# Editing a minibinder against a Fibrobacter DUF5675 family protein

The target is a DUF5675 family protein from Fibrobacter.

Target sequence: MKFKRIHINIERKIFLPDRTIGWMKISREYLDTDLKTWRSREYDPQGHFVCYTMEPTVRTGPKVPGKTAIPAGTYQCIITHSKRFQRPLPLILNVPGFAGVRIHGGNRPEDTQGCILAAFKHDEKSNIIYQNATSKVIEYMTEDYNEATLTIINKR

Starting binder: MSELLKKLIEKYLEEGKKYKDDEDKAFETVVELILNYYKANGIPVDINELIKVVEEEIEKLYEEFKK

Modelled complex:
Amino acid sequence: MKFKRIHINIERKIFLPDRTIGWMKISREYLDTDLKTWRSREYDPQGHFVCYTMEPTVRTGPKVPGKTAIPAGTYQCIITHSKRFQRPLPLILNVPGFAGVRIHGGNRPEDTQGCILAAFKHDEKSNIIYQNATSKVIEYMTEDYNEATLTIINKR
Amino acid sequence: MSELLKKLIEKYLEEGKKYKDDEDKAFETVVELILNYYKANGIPVDINELIKVVEEEIEKLYEEFKK
Repeated sequence: MKFKRIHINIERKIFLPDRTIGWMKISREYLDTDLKTWRSREYDPQGHFVCYTMEPTVRTGPKVPGKTAIPAGTYQCIITHSKRFQRPLPLILNVPGFAGVRIHGGNRPEDTQGCILAAFKHDEKSNIIYQNATSKVIEYMTEDYNEATLTIINKR
Repeated sequence: MSELLKKLIEKYLEEGKKYKDDEDKAFETVVELILNYYKANGIPVDINELIKVVEEEIEKLYEEFKK
């Protein structure tokens, strides 16, 4: 039985009136059974770059439903079946004031509905993202005793 | 399925019933409540078993709502 911890780190980098664009890095830890200690396979402590993200805009005032990025912080993350998307997707747990927050595909702010979009490419002129990265994110979150956290930091 | 998990499902499935028209919300609510209990009490959890069992119970609940 293989144990691993997955750390998903989103660094929000571009803050716009209708969207927030970030970089997702993922780091992994495996239990070393001989030393009974957790070991990283990452050269960078934050992990390696996986994809870009898009969220709604970050707000300091009142929430606008479906148009507000979730609070920065650390959350537990699991994979569950989504009836809306008819597939397994990451689900972010215990987000204050939000429910049903997932990581899924999409290109534009309208696609977020409060969730986190993941894509391999970012067009710097239009700030659209493309080439759906959701399946790659899921590959990191494997079935064997996965512990997955999502940490979101505002990097202005 | 452990005896603890059976008890937690019986207890927290009532909270899921509040979301008659939103099966995903019912599922999310029950899973969060059970996971929070395990975490608060320092009890290790088999995430895959938890998800499987709660999905089955929510599915049964929603089939009963259609009758």

All structures and binding effects here come from computation, not measurement.

## Helix 2 and its neighbours

Problem: In round 1, how would K52R change the interaction with the target?

Solution: It is predicted to weaken it. The binder's Lys52, on helix 3, has no steady target contact, and arginine keeps its charge, so the contacts do not explain the loss.

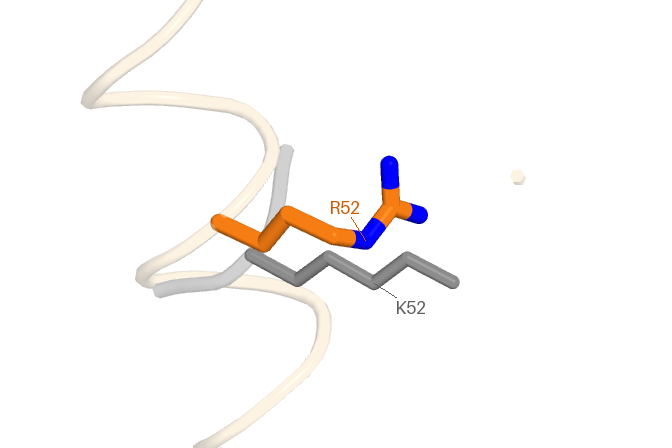
K52R, with no target residue near enough to draw; close-ups show old side chains in gray, new ones in orange and target residues in blue. The close-ups each come from a single predicted structure, whose polar contacts are dashed; the discussion ignores those that don't recur across predictions.

Problem: Does the F27M+E32L+N48V+E55I variant bind less well than the parent sequence, the best design so far?

Solution: Yes, far less well in the prediction, with no reliable pose. On helix 2, Phe27 rests against the target's Thr80, while Glu32 lies against its Leu93 and hydrogen-bonds to its Asn94 backbone, which a leucine side chain cannot do. Asn48 and Glu55 only graze the target. Any of these edits could contribute.

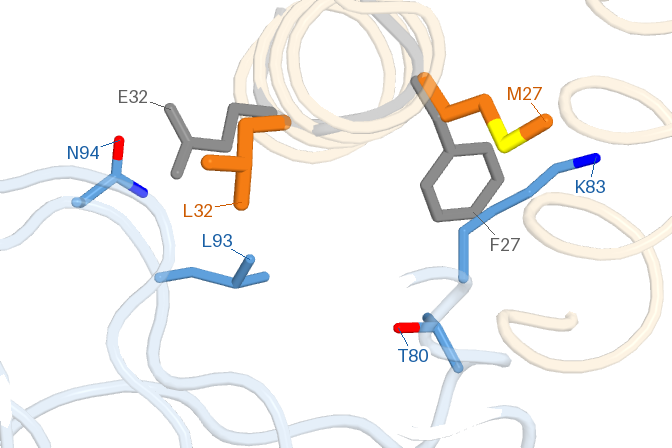
E32L and F27M, overlaid on the parent's pose, near target Thr80, Lys83, Leu93 and Asn94.

Problem: Would E28R be a step backward for this binder?

Solution: Yes, predicted binding worsens sharply, and the placement becomes uncertain. Glu28, on helix 2, sits against the target's Leu91. A longer, positively charged side chain probably suits that spot poorly.

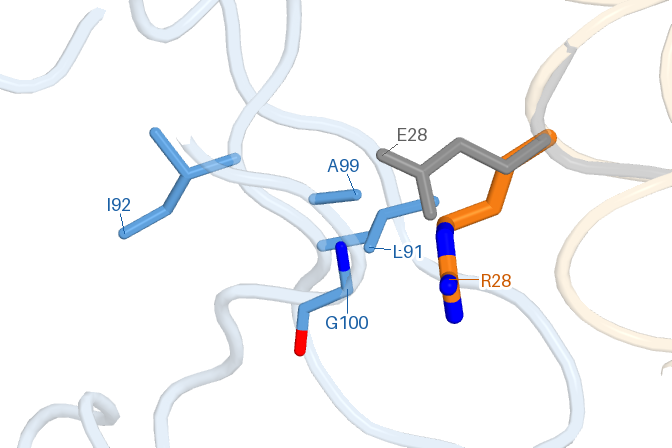
E28R, overlaid on the parent's pose, near target Leu91, Ile92, Ala99 and Gly100.

Problem: How would G16A+K25E change the interaction?

Solution: It is expected to weaken it, leaving the pose in doubt. Gly16, on helix 1, has no lasting target contact, and Lys25, on helix 2, only brushes the target's Ala99. Such sparse contacts offer no clear explanation.

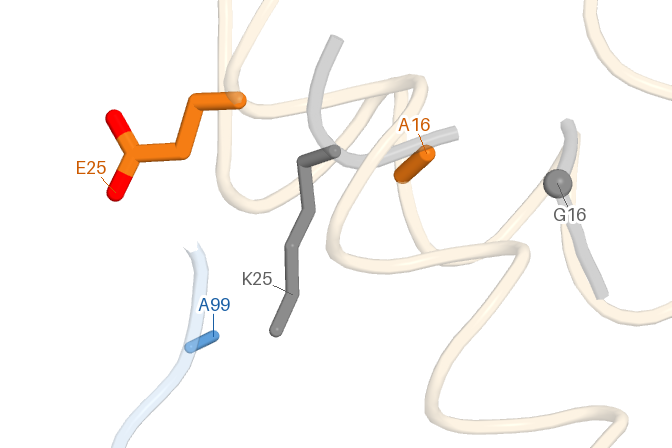
K25E and G16A, with target Ala99.

## Facing the target's Thr80 and Leu93 strands

Problem: In round 5, does the I51L variant bind less well than the parent sequence?

Solution: No, it is predicted to bind better. Both residues press against the target's Thr80 from helix 3. Leucine is the same size but branches farther from the backbone, which may improve the fit or favor the helix. I51L joins the parent sequence.

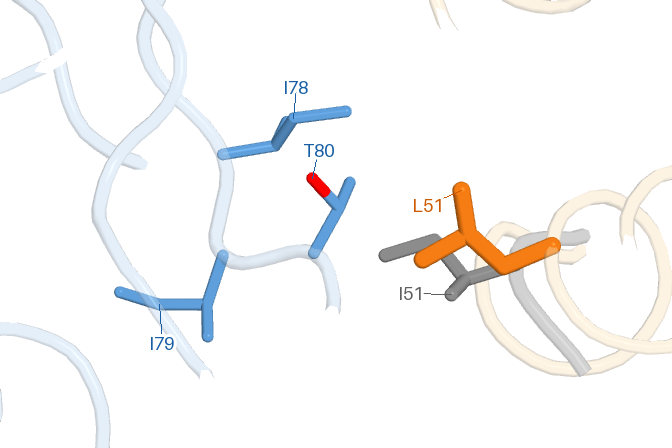
I51L beside target Ile78, Ile79 and Thr80.

Problem: Would L35Y be a step backward?

Solution: Yes, modelled binding worsens. Leu35, on helix 2, lightly touches the target's Ile78 and Leu93, whereas tyrosine settles against its Gln76 and Leu93. The added contact does not explain the decline, though the new hydroxyl may lack a partner. Leu35 stays.

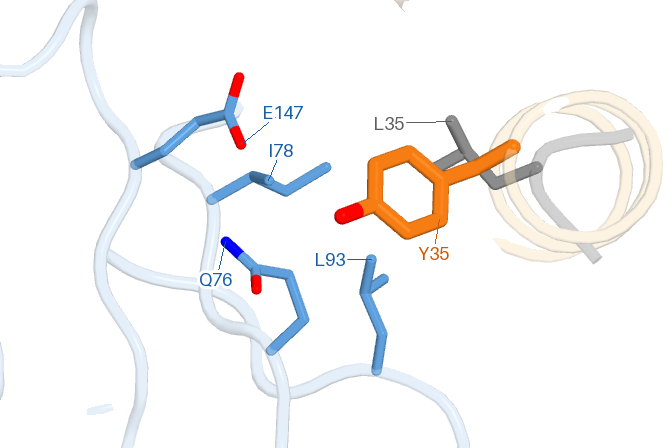
L35Y among target Gln76, Ile78, Leu93 and Glu147.

Problem: How would E23Q+D24Q+E28D+E32L change the interaction?

Solution: It would weaken it greatly, the prediction suggests, with no dependable pose. In the parent sequence, Glu23 and Glu28 form salt bridges with the target's Lys83 and Arg102. Asp24 hydrogen-bonds to the target's Ser82 and the backbone of its Lys83 and Arg84. Removing charges and shortening residue 28 plausibly disrupts this network, while Leu32 forfeits the bond to target Asn94.

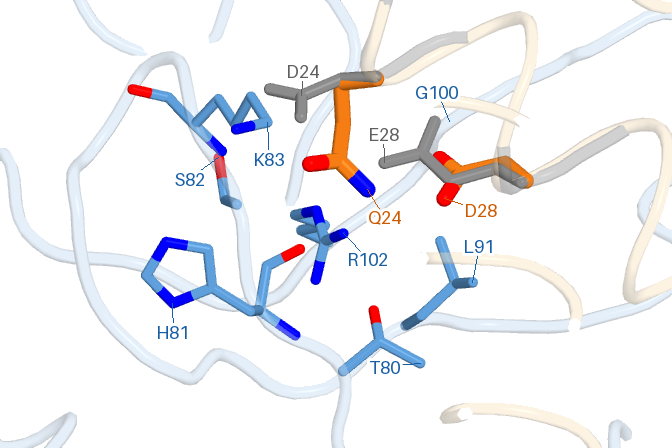
D24Q and E28D, overlaid on the parent's pose, near target Ser82, Lys83, Leu91 and Arg102.

Problem: Does the F27H+E28D+E32Y+L51I variant bind less well than the parent sequence?

Solution: Yes, much less well by computation, and its position is unresolved. Both Phe27 and Leu51, which cover the target's Thr80, are replaced. Aspartate may fall short of the target's Arg102, and tyrosine may crowd its Asn94, but no edit is isolated.

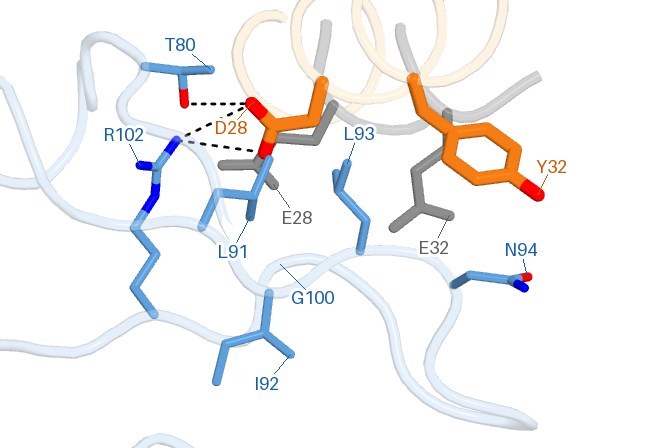
E28D and E32Y near target Leu91, Leu93, Asn94 and Arg102.

Problem: Would K25M+L51F be a step backward?

Solution: Yes, a large one in the prediction, with no trustworthy pose. Lys25 hardly meets the target's Ala99, but Leu51 leans on its Thr80. A rigid ring may be too bulky there, although K25M could also matter.

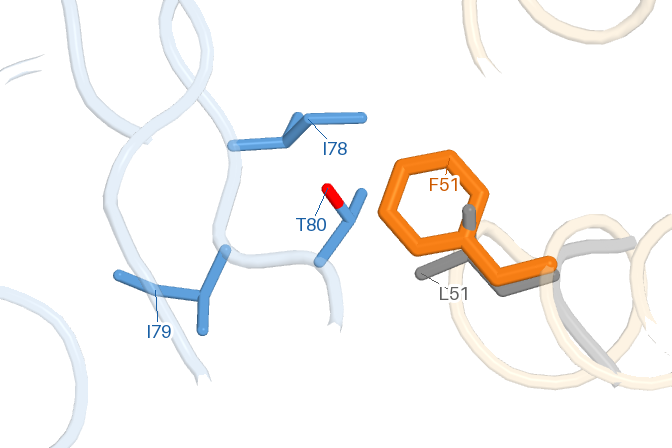
L51F, overlaid on the parent's pose, beside target Ile78, Ile79 and Thr80.

## Around the target's Arg102 and Glu147

Problem: In round 10, how would E28K+E59Q change the interaction?

Solution: It is predicted to weaken it severely, leaving the placement unclear. Glu28 pairs with the target's Arg102, and Glu59, on helix 3, with its Lys83. Neither replacement can form those salt bridges. Lys28, like Arg28 earlier, may also be repelled by the target's arginine.

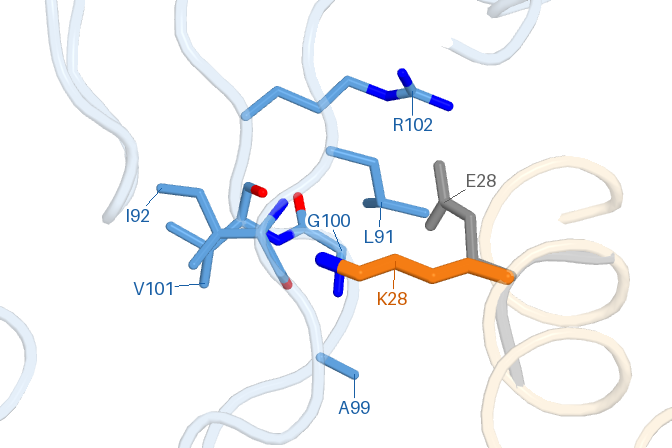
E28K, overlaid on the parent's pose, near target Leu91, Gly100 and Arg102.

Problem: Does the L13I+E28Q+L35Y+K39R variant bind less well than the parent sequence?

Solution: No, its predicted binding is better. Gln28 stays against the target's Leu91 and trades the Arg102 salt bridge for a hydrogen bond to the target's Gly100 backbone. Tyr35 meets target Gln76 and Leu93 as in round 6, but now hydrogen-bonds to target Glu147 too. Arg39 newly grazes target Gln76 and Glu147, while residue 13 stays off the interface. Meanwhile, Glu23 loses its packing on target Lys83, and Asp24 lets go of target Ser82.

Since L35Y alone was unfavorable, either its surroundings matter or the other edits outweigh it. All four are carried forward.

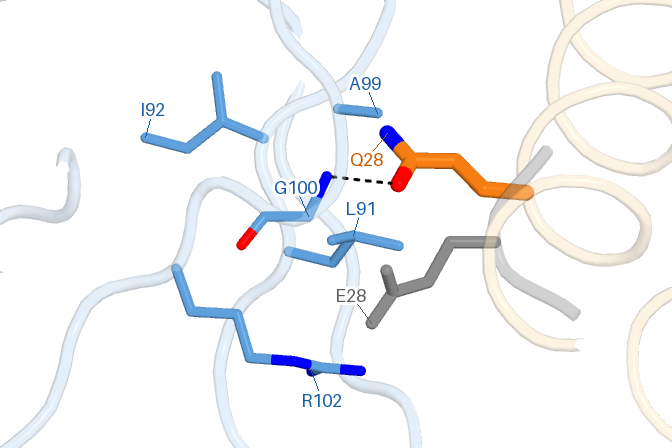
E28Q near target Leu91, Ala99, Gly100 and Arg102.

Problem: Would K25I+E32Q+Y35R+R39K be a step backward?

Solution: Yes, expected binding falls steeply, and no pose is convincing. Lys25 now rests on the target's Ala99, Glu32 bonds to its Asn94 backbone, and Tyr35 spans its Gln76, Leu93 and Glu147. Losing the ring or the acid could hurt, but these effects cannot be separated.

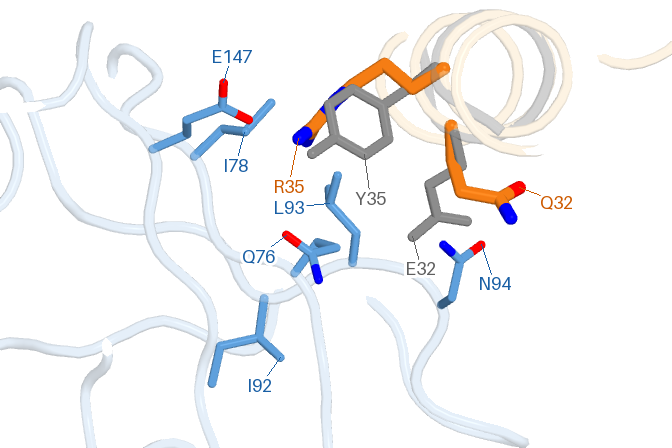
Y35R and E32Q, overlaid on the parent's pose, near target Gln76, Leu93, Asn94 and Glu147.

## The loops at the target's Lys83, Asn94 and Ala99

Problem: In round 13, how would E23S+D24L+E32F+N36R change the interaction?

Solution: Computation suggests a much weaker one, without a settled pose. Serine cannot keep Glu23's salt bridge to the target's Lys83. Glu32 and Asn36 both hydrogen-bond with target Asn94, and their bulkier replacements probably suit that loop poorly. Disturbing both polar anchors may explain the loss.

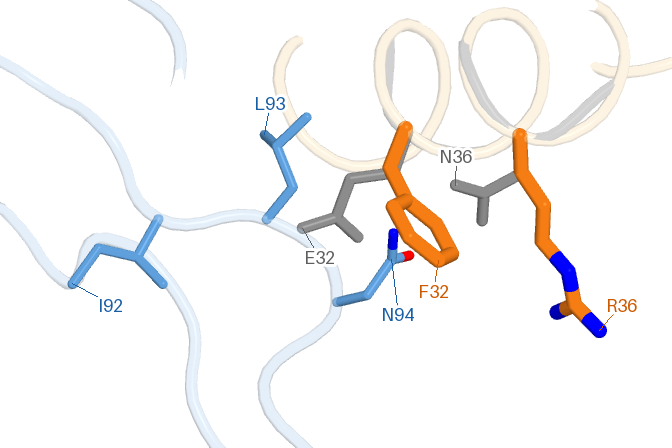
E32F and N36R, overlaid on the parent's pose, near target Ile92, Leu93 and Asn94.

Problem: Does the Q28Y+R39N+I47V+L51Y variant bind less well than the parent sequence?

Solution: Yes, it is modelled to bind far less well, in an uncertain position. Arg39 and Ile47 make only glancing contacts. Crowding seems a likelier cause, since large rings replace Gln28, against target Leu91 and Gly100, and Leu51, against target Thr80. That would fit round 9, though neither ring is tested alone.

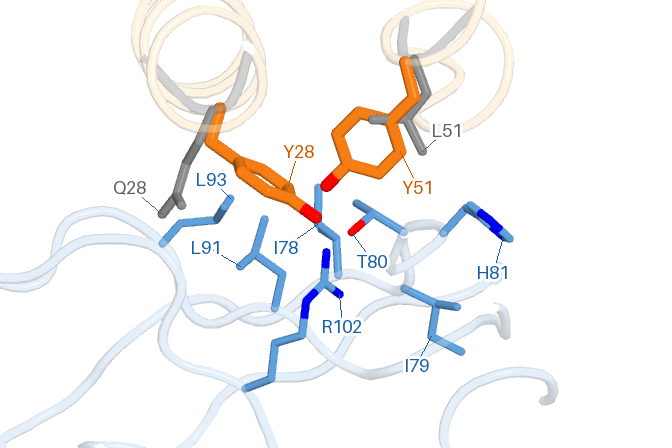
Q28Y and L51Y, overlaid on the parent's pose, near target Ile78, Thr80, Leu91 and Arg102.

Problem: Would D24E+K25P be a step backward?

Solution: Yes, predicted binding worsens greatly. Glu24 skims the target's Lys83 just as Asp24 does, while Pro25 loses lysine's contact with target Ala99. Tyr35 even gains a hydrogen bond to target Gln76. These small shifts hardly explain the drop, but proline lacks a backbone NH and may destabilize helix 2.

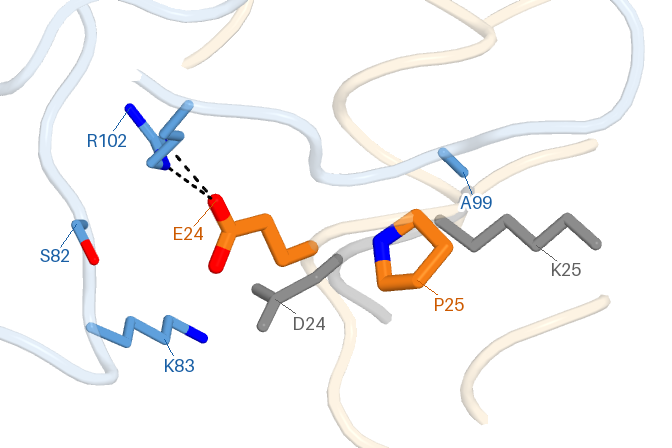
D24E and K25P near target Ser82, Lys83, Ala99 and Arg102.

## Along the target's Gln76 and Ile78

Problem: In round 16, how would K20R+R39K change the interaction?

Solution: It likely wouldn't change it, according to the prediction. Residue 20, in a binder loop, has no steady target contact either way. Lys39 forms a salt bridge with the target's Glu147 but approaches its like-charged Lys2, and the two effects may cancel. Tyr35 again adds a bond to target Gln76. The parent sequence stays unchanged.

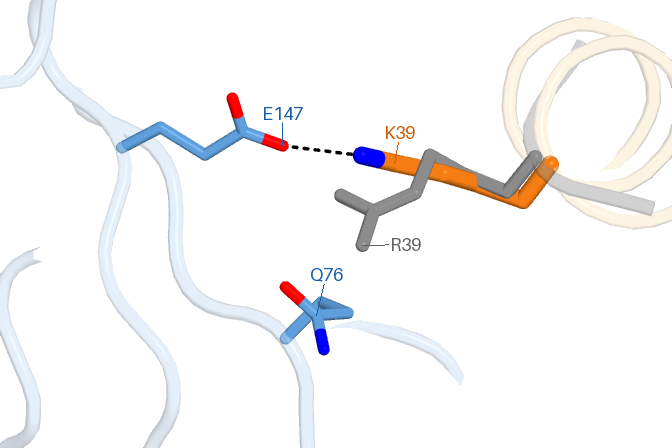
R39K beside target Gln76 and Glu147.

Problem: Does the V31F+L51I variant bind less well than the parent sequence?

Solution: No, it is expected to bind better. Val31, on helix 2, scarcely reaches the target's Ile78, whereas phenylalanine lies against both its Ile78 and Leu93. Ile51 keeps the contact with target Thr80 and adds Ile78. Elsewhere, Glu23 packs against target Lys83 again, and Asp24 regains contact with target Ser82 and the Lys83 backbone.

The ring plausibly fills a hydrophobic gap. Leucine was preferred at 51 in round 5, so isoleucine may depend on its new neighbour or simply be tolerated. Both edits are kept.

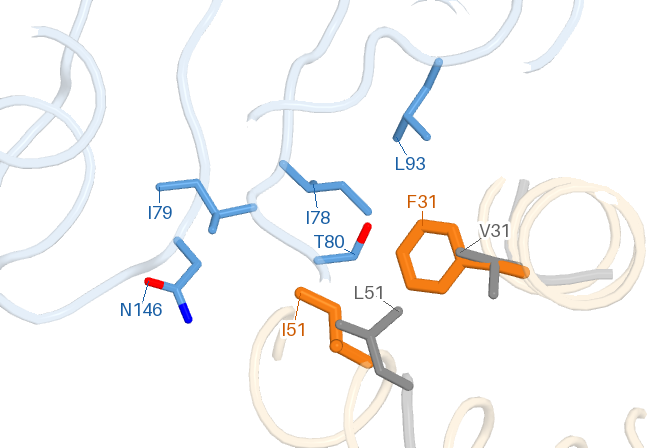
L51I and V31F near target Ile78, Thr80, Leu93 and Asn146.

## The whole interface

The best design overall carries L13I+E28Q+V31F+L35Y+K39R, with residue 51 back to isoleucine. It is predicted to bind far better than the starting binder, and its interface is modelled with confidence.

Final binder: MSELLKKLIEKYIEEGKKYKDDEDKAFQTVFELIYNYYRANGIPVDINELIKVVEEEIEKLYEEFKK

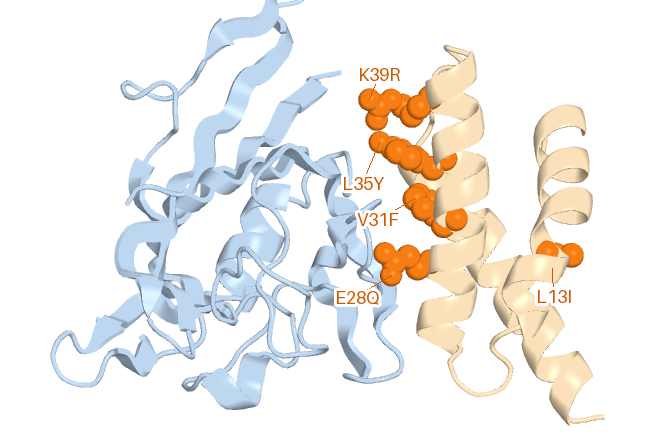
The final complex, with the target pale blue, the binder pale orange and side chains that differ from the start as orange spheres.

The predictions favor a hydrophobic core on binder helices 2 and 3. Phe27 covers target Thr80, Phe31 spans target Ile78 and Leu93, and Ile47 meets target Ile78, Tyr145 and Glu147. Position 51 suits leucine or isoleucine, depending on context.

Around that core, they favor polar side chains with the right reach: acidic Glu23 and Asp24 at the target's Lys83 loop, Glu32 and Asn36 at its Asn94, and Asn48 at its Asn146. Gln28 lies against target Leu91 and bonds to the target backbone at Ile92 and Gly100. Tyr35 reaches target Glu147, but appears in a gain only alongside other edits. Position 39 appears to accept arginine or lysine.

The predictions most directly disfavor positive charge at binder position 28. With less certainty, because those edits came in groups, they also argue against rings at 28 or 51, proline at 25, and replacing Glu23 or Glu32.